The target was the quinol monooxygenase YgiN from Paenibacillus.

Target sequence: MIIIHAELVIDSAHREAFLEKARATVEATLREEGNLGYKLYEDADRPNTFLFVEKWASKEAIDLHGKSEYFTSFFAAASGWLQAPFKPEIFVVQAPAQ

Starting antibody Fv, with VH and VL each numbered sequentially: VH: EVQLVQSGAEVKKPGASVKVSCKASGYNFARKWMYWVRQAPGQGLEWIGEILPYDVKTNFNEKFKSRATLTVDTSTSTAYLELSSLRSEDTAVYYCARGQGFAYWGQGTLVTVSS VL: DIQMTQSPSSLSASVGDRVTITCKASQNINSELAWFQQKPGKAPKGLIRSADVLNSGVPSRFSGSGSGTDFTLTISSLQPEDFATYYCQQYRSMPYTFGQGTKVEIK

Folding the sequences together gives this model.
Amino acid sequence: MIIIHAELVIDSAHREAFLEKARATVEATLREEGNLGYKLYEDADRPNTFLFVEKWASKEAIDLHGKSEYFTSFFAAASGWLQAPFKPEIFVVQAPAQ
Amino acid sequence: EVQLVQSGAEVKKPGASVKVSCKASGYNFARKWMYWVRQAPGQGLEWIGEILPYDVKTNFNEKFKSRATLTVDTSTSTAYLELSSLRSEDTAVYYCARGQGFAYWGQGTLVTVSS
Amino acid sequence: DIQMTQSPSSLSASVGDRVTITCKASQNINSELAWFQQKPGKAPKGLIRSADVLNSGVPSRFSGSGSGTDFTLTISSLQPEDFATYYCQQYRSMPYTFGQGTKVEIK
């Protein structure tokens, strides 16, 4: 199982546009067979600092997601709104015990 | 392993309602779309609608939107399709399925509407 | 609504034959197409998603190809357990729609 923590610090002027696209991306991603979870959080103390917590069955599943029209469109827009470098953390984990 | 287990066959009169259950196991029920599809005897497949249990978001085939209700009980990992104002053309096997283009379908529930 | 048209409606084949089934969409669906197998009295089984991606546990003799409006399911060497009805489905646009089916029978 692969876990991704993707933090995005978003320009406040684009908050609502970001959230609209992000919500659509979450809903679409939850249709993907290889996705095991996909959630968006916001830092309680830092408005417009967001975290995607993603769970994937395999690298192949992540690759298919990365090629999807809805993700590439979302990321193209979001990358233009970043206020800090995008540095996702990727964790390769064993399946949960029992 | 992913399993979808549906409720048993039903016989209904025209104008009645039916509620079909689909109990899911082997995956994160709350965070995956559940689809409902039907197949009339000797005919092809027809998509009814879908539900995301996490936020209870639904989308319907417009043909069914006025008569179909999709619900979930996340504590039991069970999805429900309720179809009201039944007609004889609603006689079909009703299936739940997980996600788009997927390997996993329930065994089906025969609903017979006899006039 | 997007119509899905399969060809042929039925075919007869022998074990070991290469079988090709086609599916045509009435408008562009990119690669958002699935293939299903259904045996009499049984639920459908998903074979392929995204036009060419095999689902887990599906034998490698099954393959899918195509994009846009024209799609193909191929069984490279037909086995006894492959005699069934096959359906395509688009999931590009709601309502999601299915082909009318192709029955593969023993010759």

All structures and binding outcomes described here were predicted by computation, and none was measured.

The first variant had asparagine in place of VH Leu52, a CDR-H2 residue that rested against Leu30 on a helix of the target. It was predicted to bind much more weakly than the starting design, which remained the working design. No reliable pose emerged, so its contacts could not be read. Asparagine is close to leucine in size but polar, and the likely cost was the loss of a hydrophobic partner for the target's Leu30.

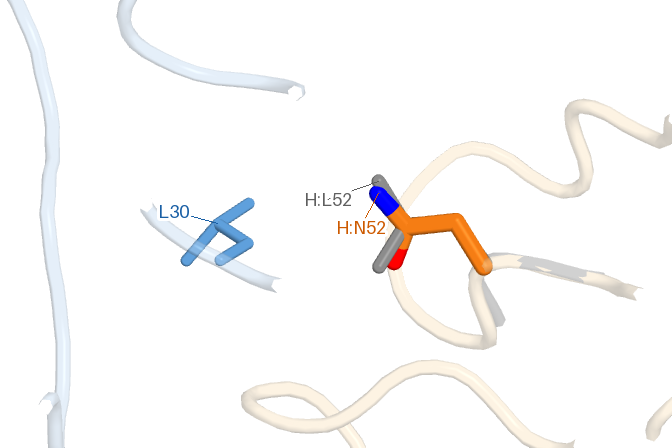
Asparagine in place of VH Leu52, laid onto the starting design's pose near target Leu30, with the old side chain in gray, the new one in orange and the target in blue. These views use one predicted model apiece and draw its polar contacts as dashes; some don't hold up in repeat predictions, and the text doesn't count them.

Two mutations came together next: glutamate in place of VH Arg31 in CDR-H1, and lysine in place of VH Asp55 in CDR-H2. Each old residue sat near a target residue of its own charge, Arg31 against Lys39 on a strand and Asp55 close to Glu27 on a helix. Predicted binding was much tighter, and this variant became the working design. VH Glu31 formed a salt bridge with the target's Lys39 and VH Lys55 formed one with its Glu27, each also lying against its partner. VL Val53 gained a contact with target Glu60. Turning repulsion into attraction probably explained the gain, though the share due to each mutation was not separated.

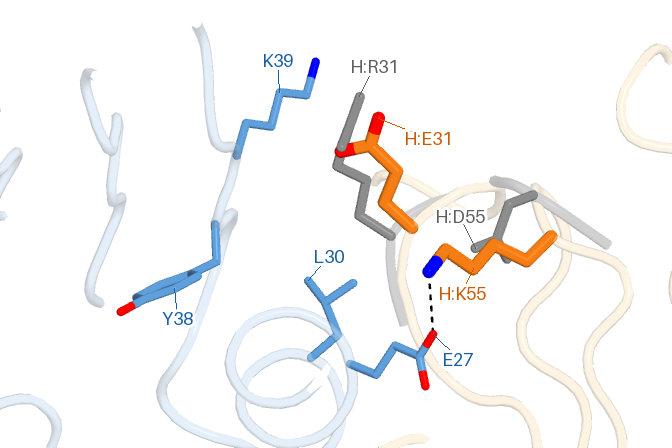
Glutamate in place of VH Arg31 and lysine in place of VH Asp55, with target Glu27, Leu30, Tyr38 and Lys39.

In CDR-L2, VL Ser50 lay against the target's Leu64. With asparagine in place of Ser50, the variant was predicted to bind about as tightly as the working design, and the mutation was not kept. Asn50 only grazed Leu64, and the contact between VL Val53 and target Glu60 disappeared. These light chain contacts apparently contributed little.

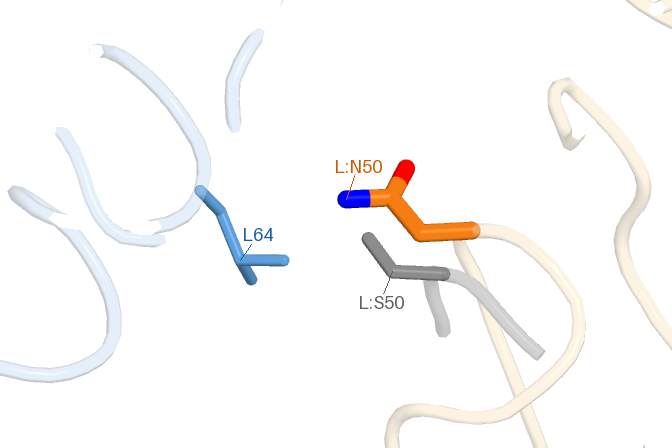
Asparagine in place of VL Ser50, beside target Leu64.

Another variant put tryptophan in place of VH Glu50, the CDR-H2 residue that formed a salt bridge with the target's Arg31. The prediction was for much weaker binding, and Glu50 stayed. The model could not settle on a dependable pose. Tryptophan cannot balance the charge of an arginine, and its large ring may also have crowded the site.

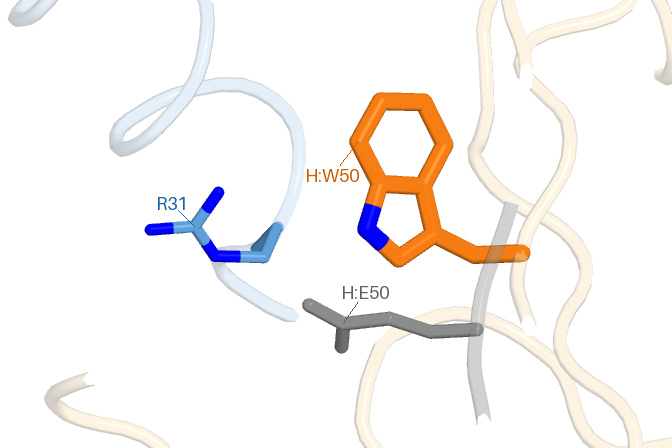
Tryptophan in place of VH Glu50, with target Arg31.

VH Lys32, in CDR-H1, hydrogen-bonded to the backbone of target Leu30, Glu32 and Asn35, where a helix gives way to a loop. Methionine in place of Lys32 gave a variant predicted to bind more weakly, so it was set aside. Met32 leaned on target Leu30 and Leu36 but made none of those hydrogen bonds. Packing was also lost between VH Lys55 and target Glu27, VL Ser50 and target Leu64, and VL Val53 and target Glu60. Methionine has a similar reach to lysine but lacks its charged amino group, which probably suited the exposed backbone carbonyls at the end of the helix.

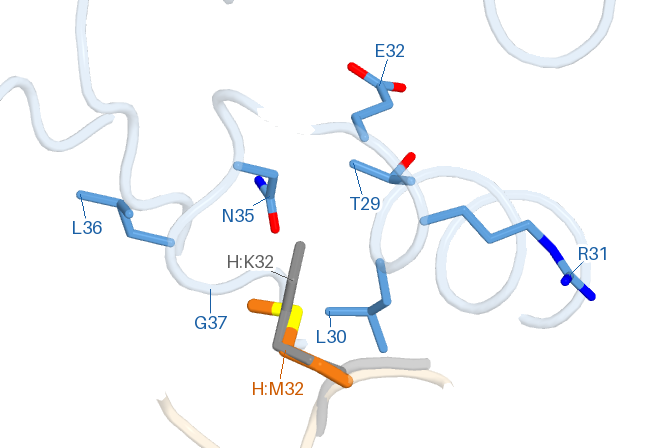
Methionine in place of VH Lys32, with target residues including Leu30, Glu32, Asn35 and Leu36.

The salt bridge partner of target Arg31 was changed again, this time with lysine in place of VH Glu50. This variant was predicted to bind far more weakly than the working design and was dropped. As with tryptophan, no trustworthy pose was found. Lysine would have brought a positive charge up to the arginine. Since an aromatic and a basic residue both fared badly, the simplest inference was that the position needed its negative charge.

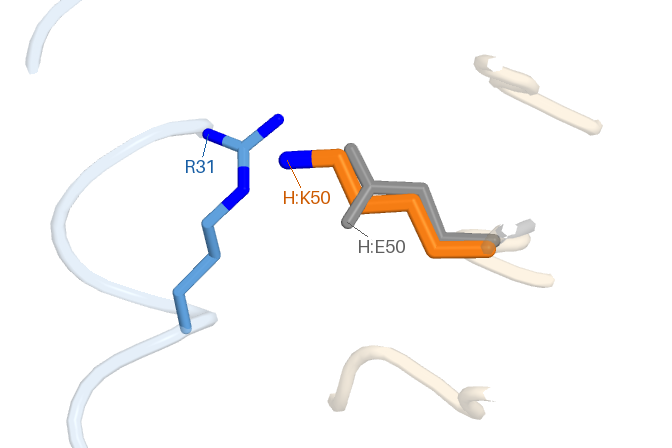
Lysine in place of VH Glu50, superimposed on the working design's pose near target Arg31.

Valine was then tried in place of VH Trp33. This CDR-H1 tryptophan lay across the target's Leu30 and Arg31 and hydrogen-bonded to the backbone of its Glu27. Modelled binding became much weaker, and the working design kept its tryptophan. Of those contacts, Val33 retained only the packing against Arg31. A short branched side chain has neither the broad face of an indole ring nor its NH donor, and it seemingly left much of this stretch of helix uncovered.

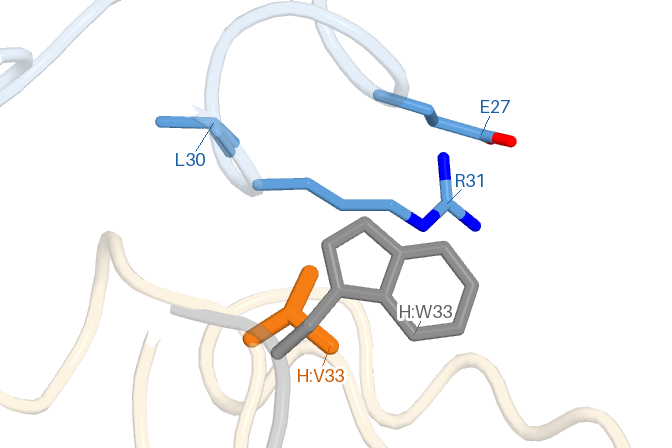
Valine in place of VH Trp33, with target Glu27, Leu30 and Arg31.

In CDR-H3, VH Gly99 made only glancing contact with the target's Arg31 and Glu33. The variant with tyrosine in place of Gly99 was predicted to bind more weakly and was not carried forward. The new ring did settle against Arg31, but packing was lost between VH Lys55 and target Glu27, VH Ala103 and target Glu33, and VL Ser50 and target Leu64. Losses so widely spread suggested that the added bulk had shifted the antibody on the target.

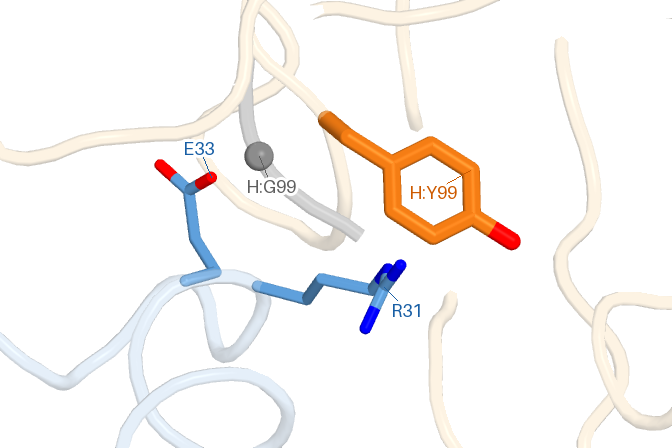
Tyrosine in place of VH Gly99, with target Arg31 and Glu33.

One variant combined tryptophan in place of VH Tyr54, in CDR-H2, with phenylalanine in place of VL Tyr96, in CDR-L3. Tyr54 brushed the target's Val26 and Leu30. Tyr96 had hydrogen-bonded to target Arg31 in the starting design but only skimmed it in the working design. Together the mutations led to weaker predicted binding, and neither was kept. Trp54 just reached Leu30, and Phe96 remained in slight contact with Arg31. VH Gln100 gained packing against target Glu32, while VL Val53 lost its contact with target Glu60. These small shifts did not explain the result, and it could not be assigned to either mutation.

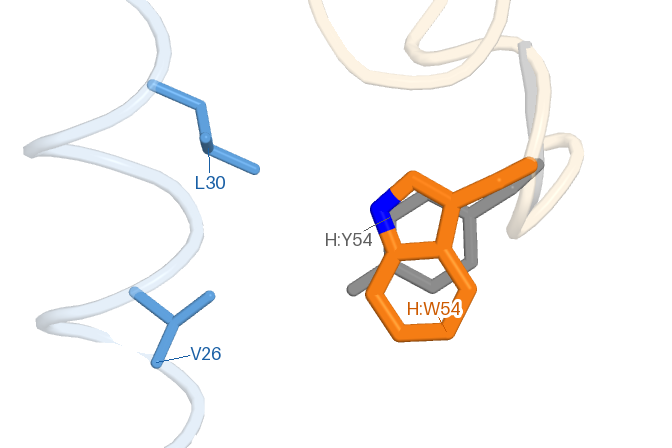
Tryptophan in place of VH Tyr54, with target Val26 and Leu30.

Glycine in place of VH Leu52 removed the side chain that rested on the target's Leu30. The variant was predicted to bind much more weakly, leaving the working design unchanged. Gly52 had no lasting contact with the target, and its neighbors rearranged: VH Trp33 pressed against target Glu27, VH Pro53 met target Leu30, and VH Tyr54 hydrogen-bonded to target Lys39. Meanwhile VH Lys55 lost both its packing and its salt bridge with Glu27. Taken with the asparagine variant, this implied that position 52 needed a hydrophobic side chain, perhaps also to hold CDR-H2 in position.

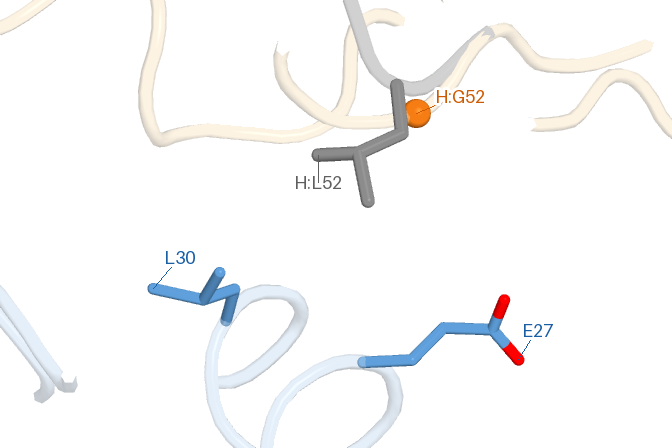
Glycine in place of VH Leu52, with target Glu27 and Leu30.

Next came serine in place of VH Tyr35, a CDR-H1 residue that made only marginal contact with the target's Arg31. This variant was predicted to bind much more tightly and took over as the working design, retaining VH Glu31 and Lys55. Ser35 made no steady contact with the target, so the contacts did not account for the gain. One possibility was that removing the ring gave target Arg31 and the antibody side chains around it more room to fit together.

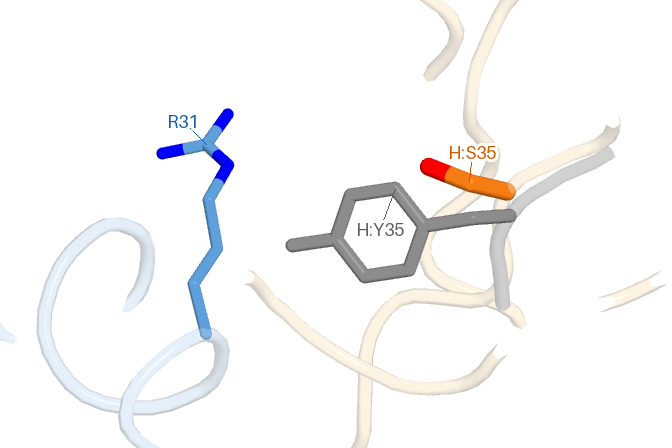
Serine in place of VH Tyr35, near target Arg31.

VH Gln100, in CDR-H3, lay against the target's Arg31, and the two shared a hydrogen bond between their backbones. With tyrosine in place of Gln100, predicted binding was much weaker than for the new working design, and the mutation was discarded. Tyr100 preserved both interactions and added packing against target Glu32, while VH Lys55 stopped packing against target Glu27. The local contacts offered little explanation for so large a drop, although the rigid ring may have nudged the pose.

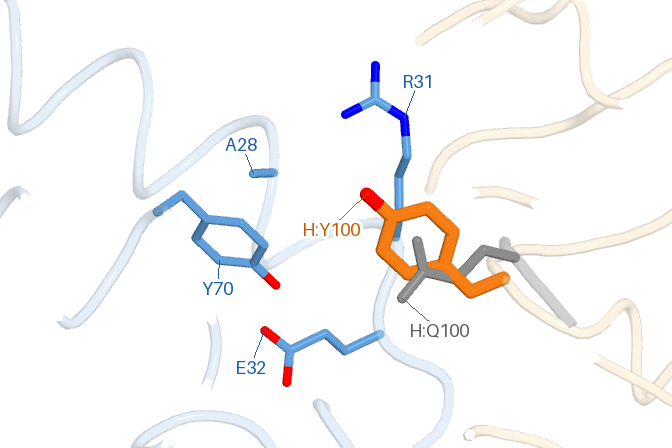
Tyrosine in place of VH Gln100, with target Ala28, Arg31, Glu32 and Tyr70.

A further variant paired arginine in place of VH Gln100 with isoleucine in place of VL Met94, in CDR-L3. Gln100 had its packing and backbone hydrogen bond with target Arg31, which Met94 touched only lightly. The pair was predicted to bind far more weakly and was not adopted. Arg100 kept the glutamine's interactions, Ile94 had no consistent target contact, and VL Ser50 came away from target Leu64. A positive charge beside target Arg31 may have been unfavorable, or position 100 may have tolerated larger residues poorly, as the tyrosine variant also suggested. The VL mutation could equally have contributed.

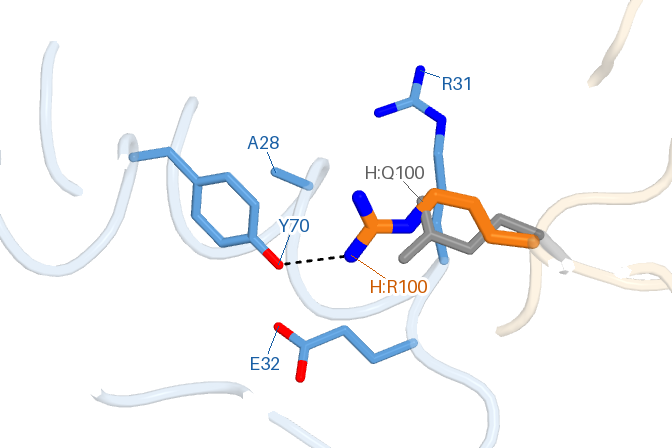
Arginine in place of VH Gln100, with target Ala28, Arg31, Glu32 and Tyr70.

Histidine was tested in place of VH Lys55, which lay along the target's Glu27 and formed a salt bridge with it. Much weaker binding was predicted, so the lysine stayed. His55 held no stable contact with the target. Histidine is shorter than lysine and mostly uncharged at neutral pH, so it probably could neither reach nor attract the glutamate. This fitted the idea that Lys55 had contributed to the earlier gain from the paired charge reversals.

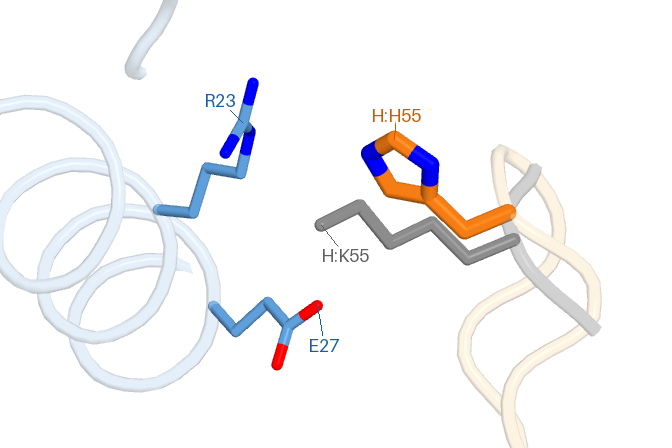
Histidine in place of VH Lys55, with target Arg23 and Glu27.

In the light chain framework, VL Arg49 rested against Glu33 in the target's loop. Lysine in place of Arg49 gave a variant that was predicted to bind more weakly, and the arginine was retained. Lys49 only grazed target Glu33 and Leu64. Because the charge was unchanged, the difference likely came from arginine's longer reach and flat guanidinium group.

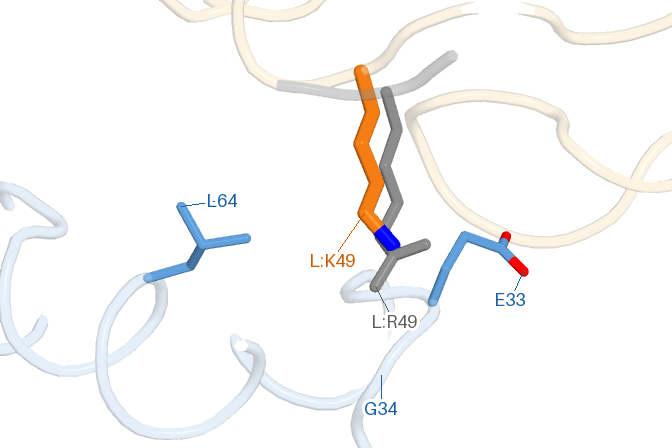
Lysine in place of VL Arg49, with target Glu33, Gly34 and Leu64.

The best design overall carried glutamate in place of VH Arg31, serine in place of VH Tyr35 and lysine in place of VH Asp55. It was predicted to bind much more tightly than the starting design, and its interface was modelled with confidence.

Final sequence: VH: EVQLVQSGAEVKKPGASVKVSCKASGYNFAEKWMSWVRQAPGQGLEWIGEILPYKVKTNFNEKFKSRATLTVDTSTSTAYLELSSLRSEDTAVYYCARGQGFAYWGQGTLVTVSS VL: DIQMTQSPSSLSASVGDRVTITCKASQNINSELAWFQQKPGKAPKGLIRSADVLNSGVPSRFSGSGSGTDFTLTISSLQPEDFATYYCQQYRSMPYTFGQGTKVEIK

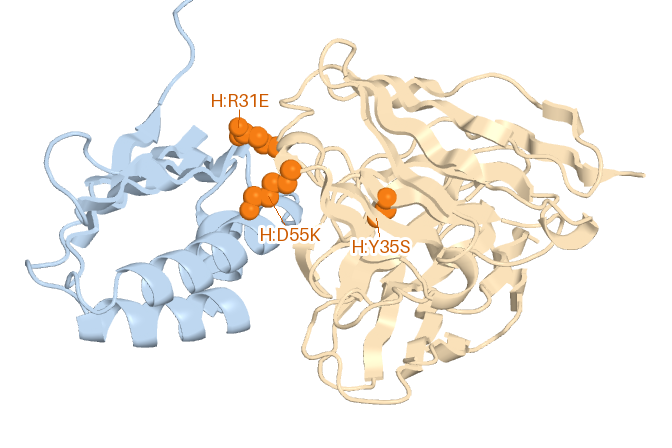
The whole final complex, with the target in pale blue, the antibody in pale orange and the side chains that differ from the start as orange spheres.

The predictions favored a binder that gripped the target's helix from Glu27 to Arg31 and the loop after it, mainly through VH. Along the helix, they favored a hydrophobic leucine at VH 52 against target Leu30, and the broad ring and hydrogen bond donor of VH Trp33. At the helix's end, they favored VH Lys32 donating hydrogen bonds to the target backbone. Around this core, they favored opposite charges: VH Glu50 for target Arg31, VH Glu31 for target Lys39, and the long, basic VH Lys55 alongside Lys57 for target Glu27. Target Glu33 was held by VH Arg98, Ala103 and Tyr104 and by VL Arg49, and target Glu69 by VL Arg92. Of these last residues only Arg49 was varied, and arginine did better there than lysine.

Near target Arg31, the predictions favored modest side chains, with serine at VH 35, glycine at VH 99 and glutamine at VH 100. They went against placing like charges face to face, adding aromatic bulk around that arginine, and trading away the hydrophobic cover on target Leu30 or the hydrogen bonds to the target backbone.